# An antibody interface on a Gudongella ACT domain

A binder at this site must satisfy charged side chains, exposed backbone groups and nonpolar surface all at once. The target, an ACT domain-containing protein from Gudongella, presents a helix bearing adjacent arginines, a short loop, and a partly hydrophobic strand that runs toward a lysine. Burying the nonpolar parts releases water, but each polar group buried alongside them needs a new partner.

Target sequence: MTKTLHAMVKNGPESLMRITGLMKRRGCEVKSLRLELDEDSSMSTLVITLGANDDEMDNIIMQMRRFQDVFQLIEKYN

Starting antibody Fv: VH: EVQLVESGGGLVQPGGSLRLSCAASGFTVSDYDIHWVRQAPGKGLEWVGALLVNGNTLYNSNLKSRFTISRDTSKNTVYLQMNSLRAEDTAVYYCARIISPTSFHILAYWGQGTLVTVSS VL: DIQMTQSPSSLSASVGDRVTITCRASESIEFDLSWYQQKPGKAPKLLIYNADKLESGVPSRFSGSGSGTDFTLTISSLQPEDFATYYCKQVTLTSITFGQGTKVEIK

Co-folded model of the target and the binder:
């Protein structure tokens, strides 16, 4: 299945490294990824589109939500 | 059975402080986001803030850091600390839990609410 | 911040009527909208999430539709227990906002 996630992340490049490391470890397909840093804050907007089976997708989202640098994570529906 | 029970409401003077409790049962409080939502008498619902599974907090920008959300996992309880209270903070305060660990903001389980009255 | 506007603010209806309530966002929120029912003296109850997904235990006469900025809650045949106030709620990365509510009253 394919899901797009929108997240507010702190320390964008470090958060991205952890998130992509998770994707590689789980064999998850990263179909697209965008990180936009806020010049005036330590926060960034992450938009990531993933491919995985249904059970693995839920596990991935739950693990992402445990990362200390991940705030406000919104799953977008197709 | 998932339950949330708010307590700690009451009458308080302007400028005072109050700590509300949200006692959870049927689930582990640190596994789900817990939100606070308030409702002034005769008015609509207003989101106050949330405590996320990773321990981070989010707040309604209009409340300007007067409120702090925390938890005590040994008591399976979430707290709302309210400081510098004003008359407009008079409301019923609800705590609510998200529908599932992967859903971020869908508030499926609510407590009965606790009334806070801020009056001279 | 995103503003949510519900229409109408109140309506009167009879048992068996089809009732439609709308919620409009000031900018696109895609499908990130839920609907809640509240009866006097009670906590809100989740009805619909992700714009059109029916919560478990909610009667099938309730349905949601819409995306982007315009959303609709429909009660296909109003029952006596449906007289309540209905709220929409949105989420974005920066805000969570309820609509002002729609009161459904008995005619």
């Amino acid at each position: 299945m394919t899901k797009t996630l929108h997240a507010m992340v702190k320390n964008g490049p470090e958060s991205l490294m952890r998130i992509t490391g998770l994707m590689k470890r789980r064999g998850c397909e990263v179909k697209s990824l965008r990180l936009e840093l806020d010049e005036d804050s330590s926060m960034s907007t992450l938009v990531i589109t993933l491919g995985a089976n249904d059970d693995e997708m839920d596990n991935i989202i739950m693990q992402m939500r445990r990362f200390q640098d991940v705030f406000q994570l919104i799953e977008k529906y197709n | 059975e998932v339950q949330l029970v708010e307590s700690g409401g009451g009458l308080v003077q302007p400028g005072g402080s109050l700590r509300l409790s949200c006692a959870a049962s049927g689930f582990t409080v640190s596994d789900y986001d817990i939100h606070w939502v308030r409702q002034a008498p005769g008015k609509g619902l207003e989101w106050v803030g949330a405590l996320l599974v990773n321990g981070n907090t989010l707040y309604n920008s209009n409340l300007k850091s007067r409120f702090t959300i925390s938890r005590d996992t040994s008591k399976n309880t979430v707290y709302l600390q309210m400081n510098s209270l004003r008359a407009e903070d008079t409301a019923v305060y609800y705590c609510a839990r998200i529908i599932s660990p992967t859903s971020f903001h869908i508030l499926a389980y609510w407590g009965q609410g606790t009334l806070v009255t801020v009056s001279s | 911040d995103i503003q949510m506007t519900q229409s109408p603010s109140s309506l009167s209806a009879s048992v068996g009527d089809r009732v439609t309530i709308t919620c409009r966002a000031s900018e696109s929120i895609e499908f990130d909208l839920s609907w809640y029912q509240q009866k006097p003296g009670k906590a809100p109850k989740l009805l619909i999430y992700n714009a059109d997904k029916l919560e478990s235990g909610v009667p099938s006469r309730f349905s949601g539709s819409g995306s982007g900025t315009d959303f609709t809650l429909t009660i296909s045949s109003l029952q006596p227990e449906d007289f309540a106030t209905y709220y929409c709620k949105q989420v974005t990365l920066t805000s969570i906002t309820f609509g002002q509510g729609t009161k459904v009253e008995i005619k």

All structures and binding outcomes here come from computation, and none from measurement. Antibody residues are marked HC (heavy chain) or LC (light chain), and unmarked residues belong to the target. Numbering runs sequentially along each chain. Each mutant is built on and compared with the current lead, initially the starting Fv.

## The arginine pair and its surroundings

The first mutant combines HC D33K with HC N56V and is far less likely to bind, by the model. In the lead, HC D33 forms a salt bridge with R65, while HC N56 hydrogen-bonds to the Q68 backbone and rests against F71. The mutant cannot be placed reliably, so its contacts are unknown. Repulsion between the new lysine and R65 is plausible, as is the cost of valine's missing amide.

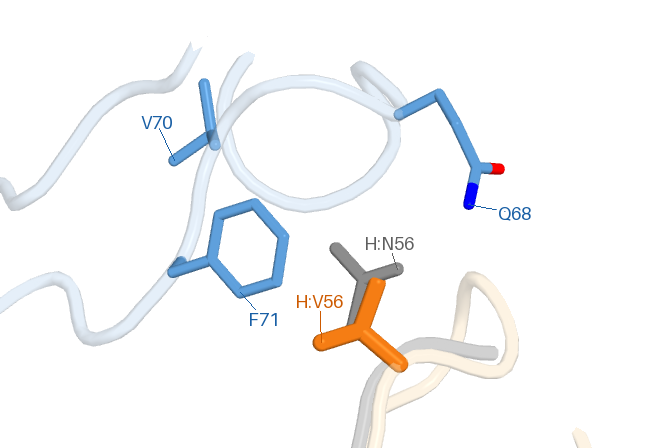
HC N56V near Q68, V70 and F71, with the mutant laid onto the earlier design's pose (old side chain gray, new one orange, target residues blue). Here and below, any dashes link polar atoms that lie close in one sampled model; some don't hold up in repeat predictions, and the text doesn't count them.

With HC S103T and LC F31L, the modelled interface improves, and this mutant becomes the current lead. HC 103 trades a glancing contact with R65 for one with E75, and LC 31 still only brushes Y77. The gain may be indirect, since HC F104 now meets I74 and LC T94 meets M8.

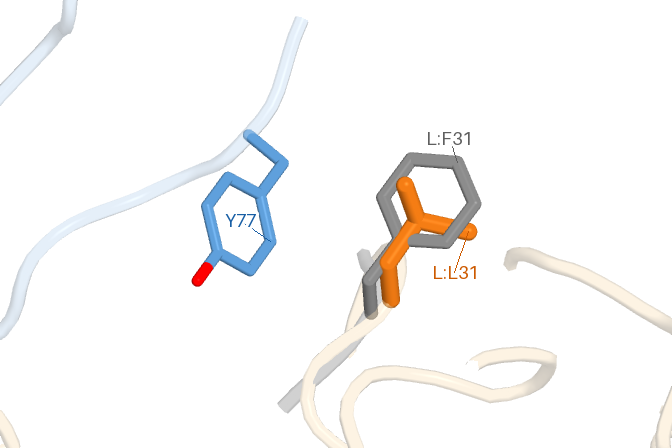
LC F31L beside Y77.

HC S30W with HC D33Q is expected to hurt. Tryptophan grazes R66 just as serine does, while glutamine gives up the R65 salt bridge and merely skims Q72. New packing on F71 and R66 elsewhere apparently cannot make up for the lost charge pair.

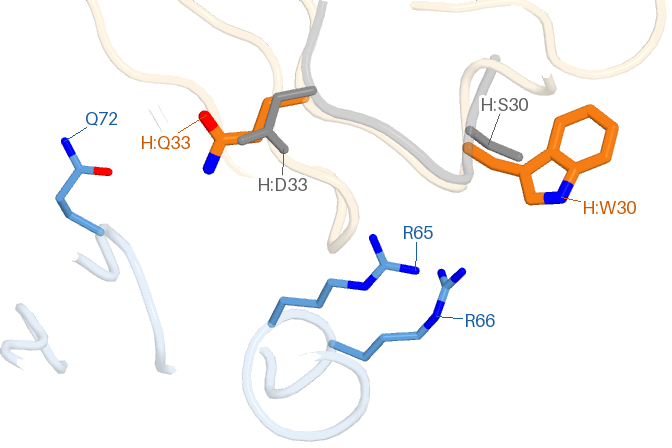
HC D33Q and HC S30W with R65, R66 and Q72.

The HC T57F and HC L58Y mutant underperforms in silico. HC 57 loses its faint contact with F71. Leucine at HC 58 covers both F71 and Q72, whereas tyrosine retains only Q72, and LC T94 leaves M8. The added rings thus bring no added packing against the target.

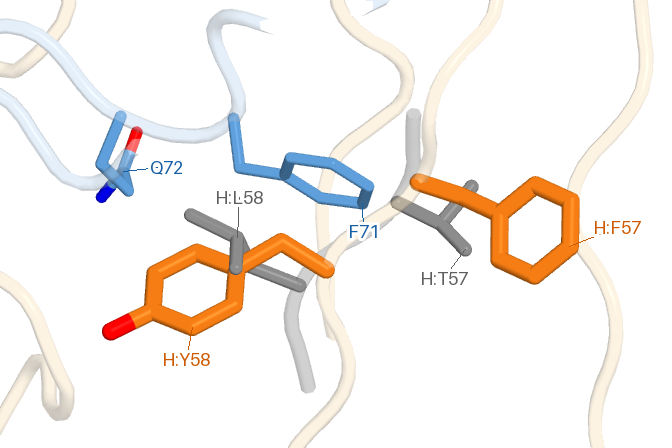
HC L58Y and HC T57F near F71 and Q72.

Pairing HC D31A with HC T102W is computed to be unfavorable. Alanine removes the salt bridge to R66. Tryptophan lies against the same helical residues as threonine, D58, I61 and M62, so its bulk seems to offer little in return.

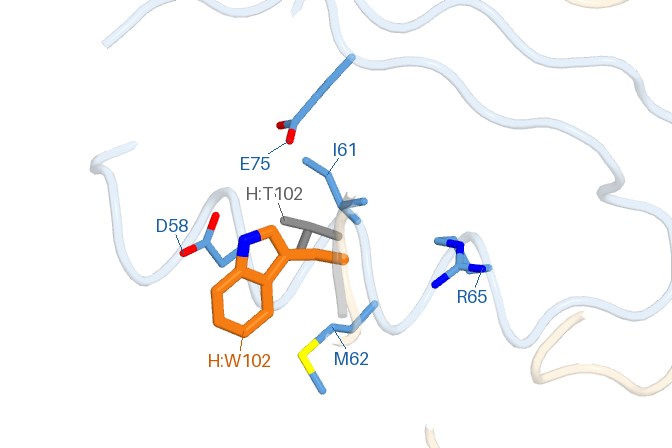
HC T102W among D58, I61, M62, R65 and E75.

## The strand around Q72 and I74

HC V53K together with HC F104W leaves predicted binding about level, and the lead stands. Lysine keeps valine's packing on R65 and hydrogen-bonds to the M62 backbone, but brings positive charge close to that arginine. Tryptophan covers Q72 and I74 as phenylalanine does. Elsewhere, new contacts with the strand may offset the loss of the HC D31 salt bridge and of LC D32's packing on K76.

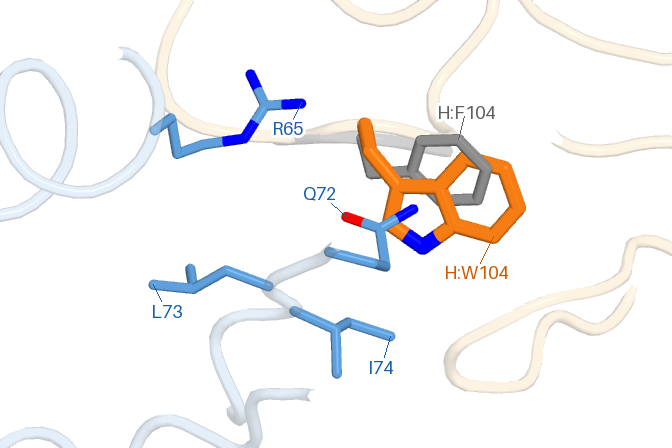
HC F104W with R65, Q72, L73 and I74.

When HC G55Y accompanies HC F104Y, the modelled interface deteriorates. Tyrosine at HC 104 adds a hydrogen bond to Q72 and packing on L73, though LC T94 loses M8. HC 55 makes no lasting target contact before or after. These contacts do not readily explain the decline, but glycine may permit a CDR-H2 backbone shape that tyrosine strains.

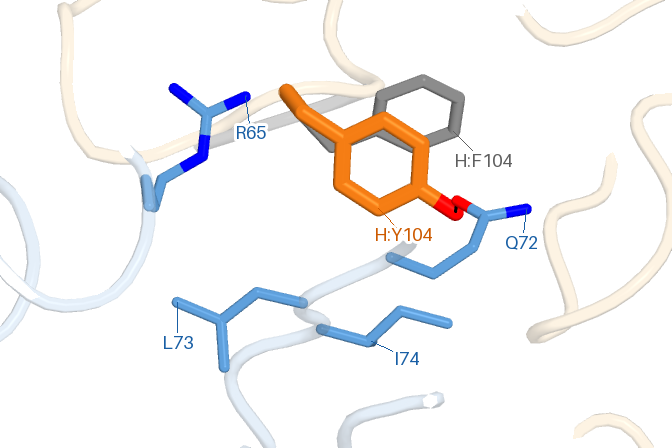
HC F104Y with R65, Q72, L73 and I74.

LC L31F and LC L93P together are computed to be strongly unfavorable. The restored phenylalanine only skirts Y77 and N78. Leucine at LC 93 spans H6, A7, Q72 and I74, whereas proline packs on I74 alone, with a backbone hydrogen bond to Q72. Losing this bridge across the sheet is a likely cost, although the mutant also undoes an earlier accepted replacement.

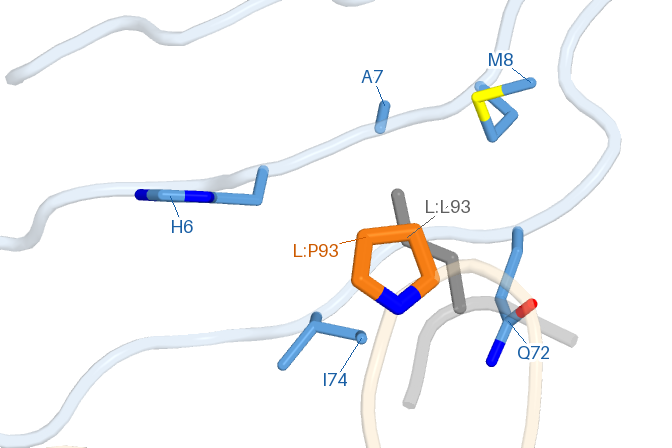
LC L93P with H6, A7, M8, Q72 and I74.

## The helix and its flanking loops

A mutant carrying HC P101M and HC T102M is less likely to bind, by the model. HC 101 keeps its packing on M62 and its backbone hydrogen bond to R65, and HC 102 still meets D58, I61 and M62. Only the distant LC T94 contact with M8 disappears. Flexible methionines may cost more to order than the compact residues they replace.

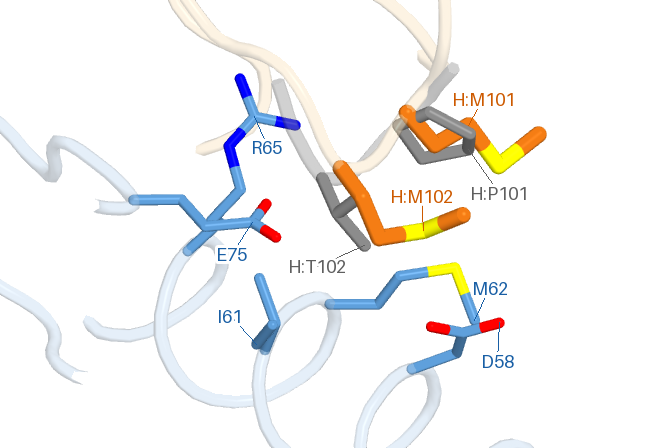
HC T102M and HC P101M with D58, I61, M62, R65 and E75.

HC N54T plus HC T102V also underperforms in silico. HC N54 hydrogen-bonds to the backbone of F67 and V70, and through its own backbone to Q68. Threonine retains only the packing on R66, probably because it lacks the amide's reach. Valine preserves the helix contacts at HC 102, though without a hydroxyl.

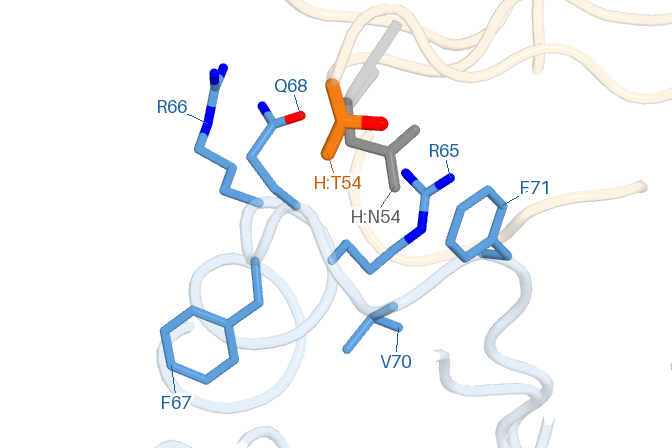
HC N54T with R65, R66, F67, Q68, V70 and F71.

The replacements HC D31Q and HC P101W are expected to hurt. Glutamine reduces the R66 salt bridge to a neutral hydrogen bond, and tryptophan merely reproduces proline's contacts with M62 and R65. As with methionine, losing the proline ring may loosen CDR-H3.

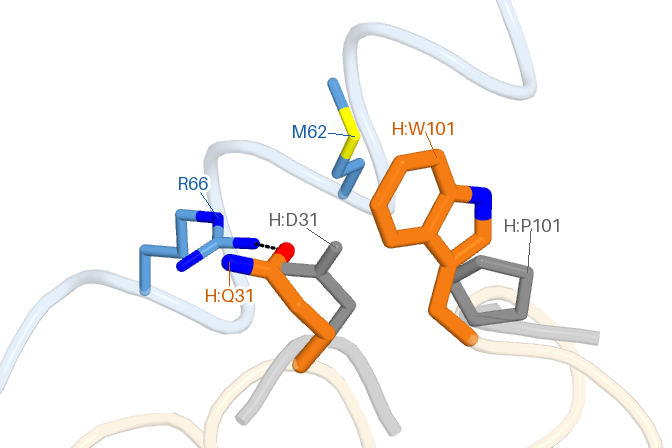
HC P101W and HC D31Q with M62 and R66.

Introducing HC I98T and LC L31K is computed to be favorable, and both pass into the current lead. HC 98 gives up a marginal contact with R65. Lysine at LC 31 packs on N78, where leucine only brushes Y77, and its charge may suit the target's polar C-terminus. HC L52 gains F71, while LC L93 gains M8 and a backbone hydrogen bond to Q72. The contacts of HC F104 with I74 and LC T94 with M8 lapse, so neither appears essential.

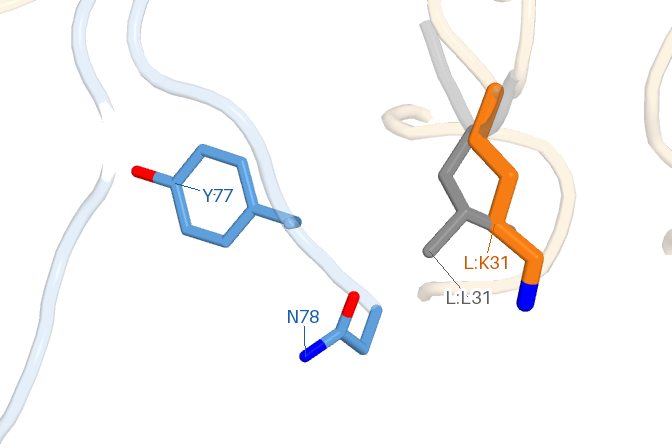
LC L31K beside Y77 and N78.

With HC S30K and HC D33G, the modelled interface deteriorates. Lysine remains at the fringe of R66, and glycine abolishes the R65 salt bridge. Despite some new contacts elsewhere, HC N54 and HC N56 lose hydrogen bonds to the R65 and Q68 backbone. Every mutant lacking HC D33 has fared worse, suggesting that the aspartate anchors this region.

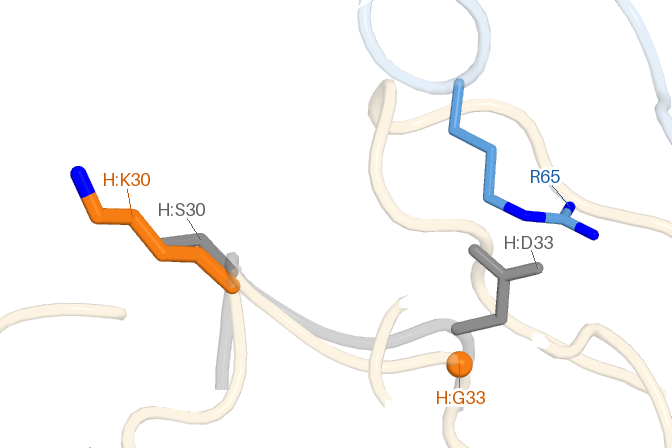
HC S30K and HC D33G with R65.

## From the Q68 loop to K76

HC L58S with LC K53R is computed to be roughly neutral and is not kept. Serine exchanges packing on Q72 for a hydrogen bond, and arginine lies against Y77 where lysine only approaches N78. These gains may balance the loss of HC L52's packing on F71 and LC L93's hydrogen bond to Q72.

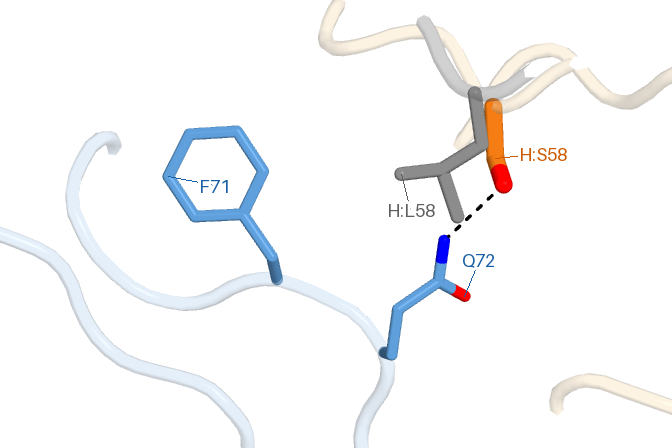
HC L58S near F71 and Q72.

The LC E30Q and LC D32T mutant is less likely to bind, by the model. Both original carboxylates form salt bridges with K76, and both neutral replacements simply pack against it. Since contact persists, charge is probably the missing ingredient.

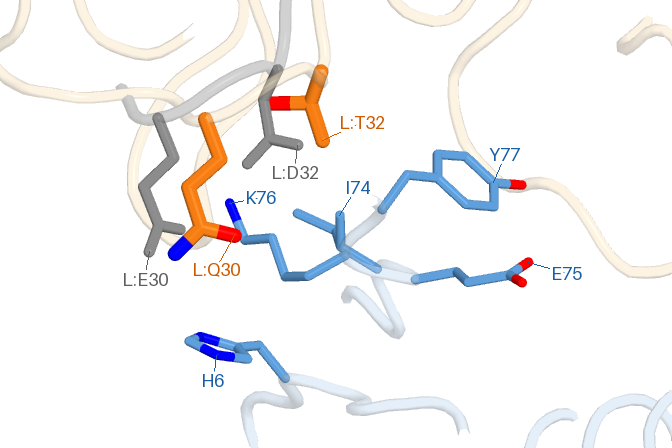
LC D32T and LC E30Q with H6, I74, E75, K76 and Y77.

HC S30L and HC N56K perform about as well as the lead in silico, so it stays in place. HC 30 gains a backbone hydrogen bond to R66. Lysine at HC 56 keeps F71 and packs on Q68 instead of hydrogen-bonding to it, while HC N54 loses its bond to R65. The asparagine at HC 56 therefore seems replaceable when a long side chain maintains contact.

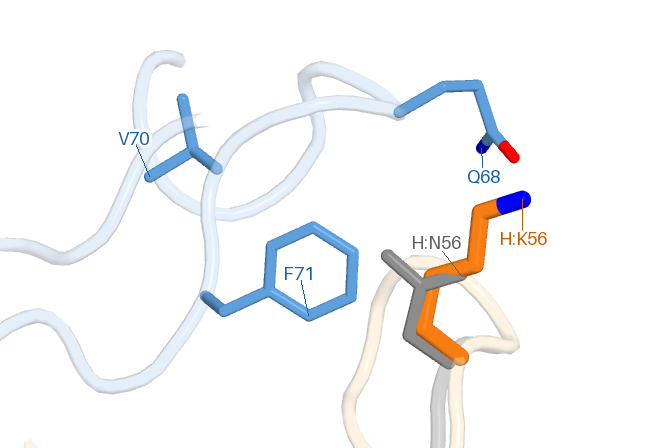
HC N56K with Q68, V70 and F71.

Combining HC N54Q with HC T103S is expected to help, and this mutant becomes the current lead. Glutamine gives up asparagine's bonds to the R65 and F67 backbone but keeps the V70 bond and the R66 packing. It also packs on Q68 and bonds to it through its own backbone. The restored serine at HC 103 makes a backbone hydrogen bond to R65, where threonine has only fleeting contacts. Either replacement could account for the gain.

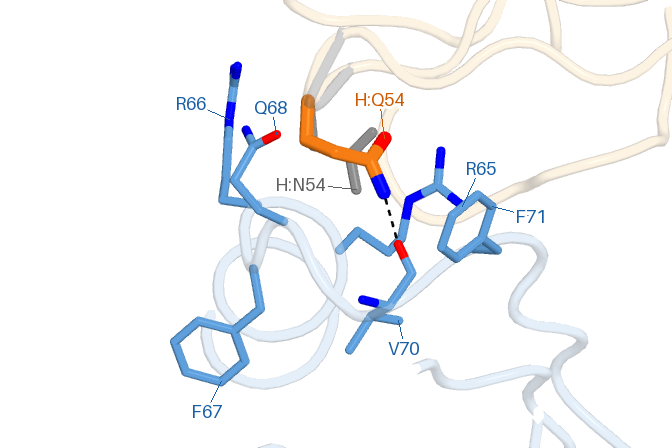
HC N54Q with R65, R66, F67, Q68, V70 and F71.

HC N56G with LC D32L underperforms severely in silico. Glycine loses the Q68 hydrogen bond and most of the F71 contact. Leucine packs on I74 and K76 but cannot form aspartate's salt bridge. HC Q54 rearranges, HC T102 loses a hydrogen bond to E75, and LC V91 leaves I74. Weakening two separate regions at once may explain the size of the drop.

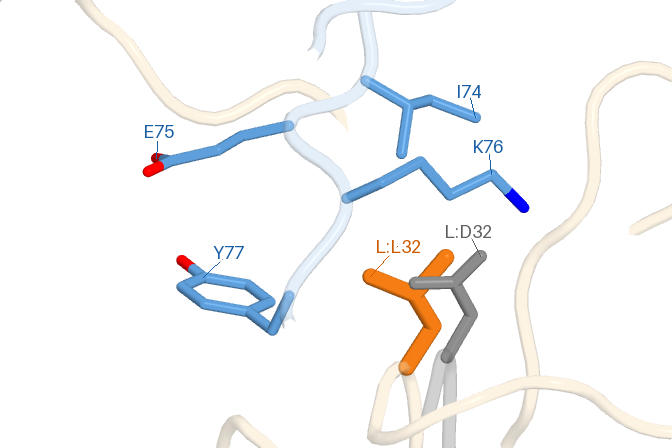
LC D32L with I74, E75, K76 and Y77.

## What the target asks of a binder

The best design is the lead obtained with HC N54Q and HC T103S. It differs from the start by HC N54Q, HC I98T and LC F31K, as HC 103 has returned to serine. Its interface is predicted with confidence, and by the model it is far more likely to bind than the starting Fv.

Final Fv: VH: EVQLVESGGGLVQPGGSLRLSCAASGFTVSDYDIHWVRQAPGKGLEWVGALLVQGNTLYNSNLKSRFTISRDTSKNTVYLQMNSLRAEDTAVYYCARTISPTSFHILAYWGQGTLVTVSS VL: DIQMTQSPSSLSASVGDRVTITCRASESIEKDLSWYQQKPGKAPKLLIYNADKLESGVPSRFSGSGSGTDFTLTISSLQPEDFATYYCKQVTLTSITFGQGTKVEIK

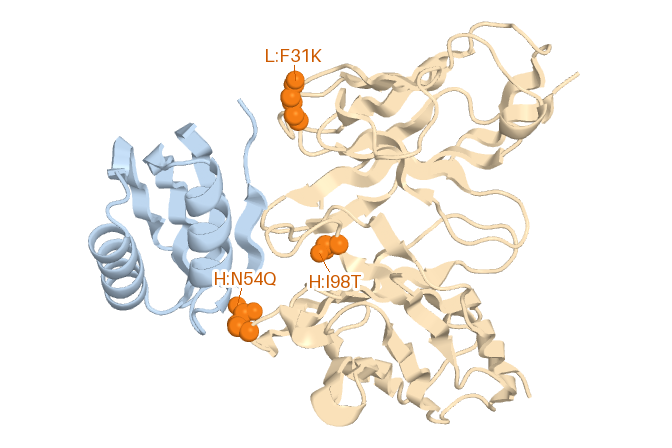
The final complex, with the target pale blue, the binder pale orange and side chains that differ from the start as orange spheres.

Because the replacements come in pairs, preferences at single positions remain inferences. The predictions favor carboxylates facing the target's basic residues: HC D33 at R65, HC D31 at R66, and LC E30 and LC D32 at K76. They favor an amide at HC 54 for the loop backbone, and a side chain at HC 56 able to reach Q68 and F71. Compact HC P101 and HC T102 suit the helix. On the sheet, the preferred arrangement has LC L93 spanning H6, A7, M8 and I74, with phenylalanine or tryptophan at HC 104 over Q72. Lysine at LC 31 appears to suit the C-terminus.

The predictions argue against removing or reversing the acidic charges, shortening HC 54, HC 56 or LC 93, and adding bulk that reaches no new target surface.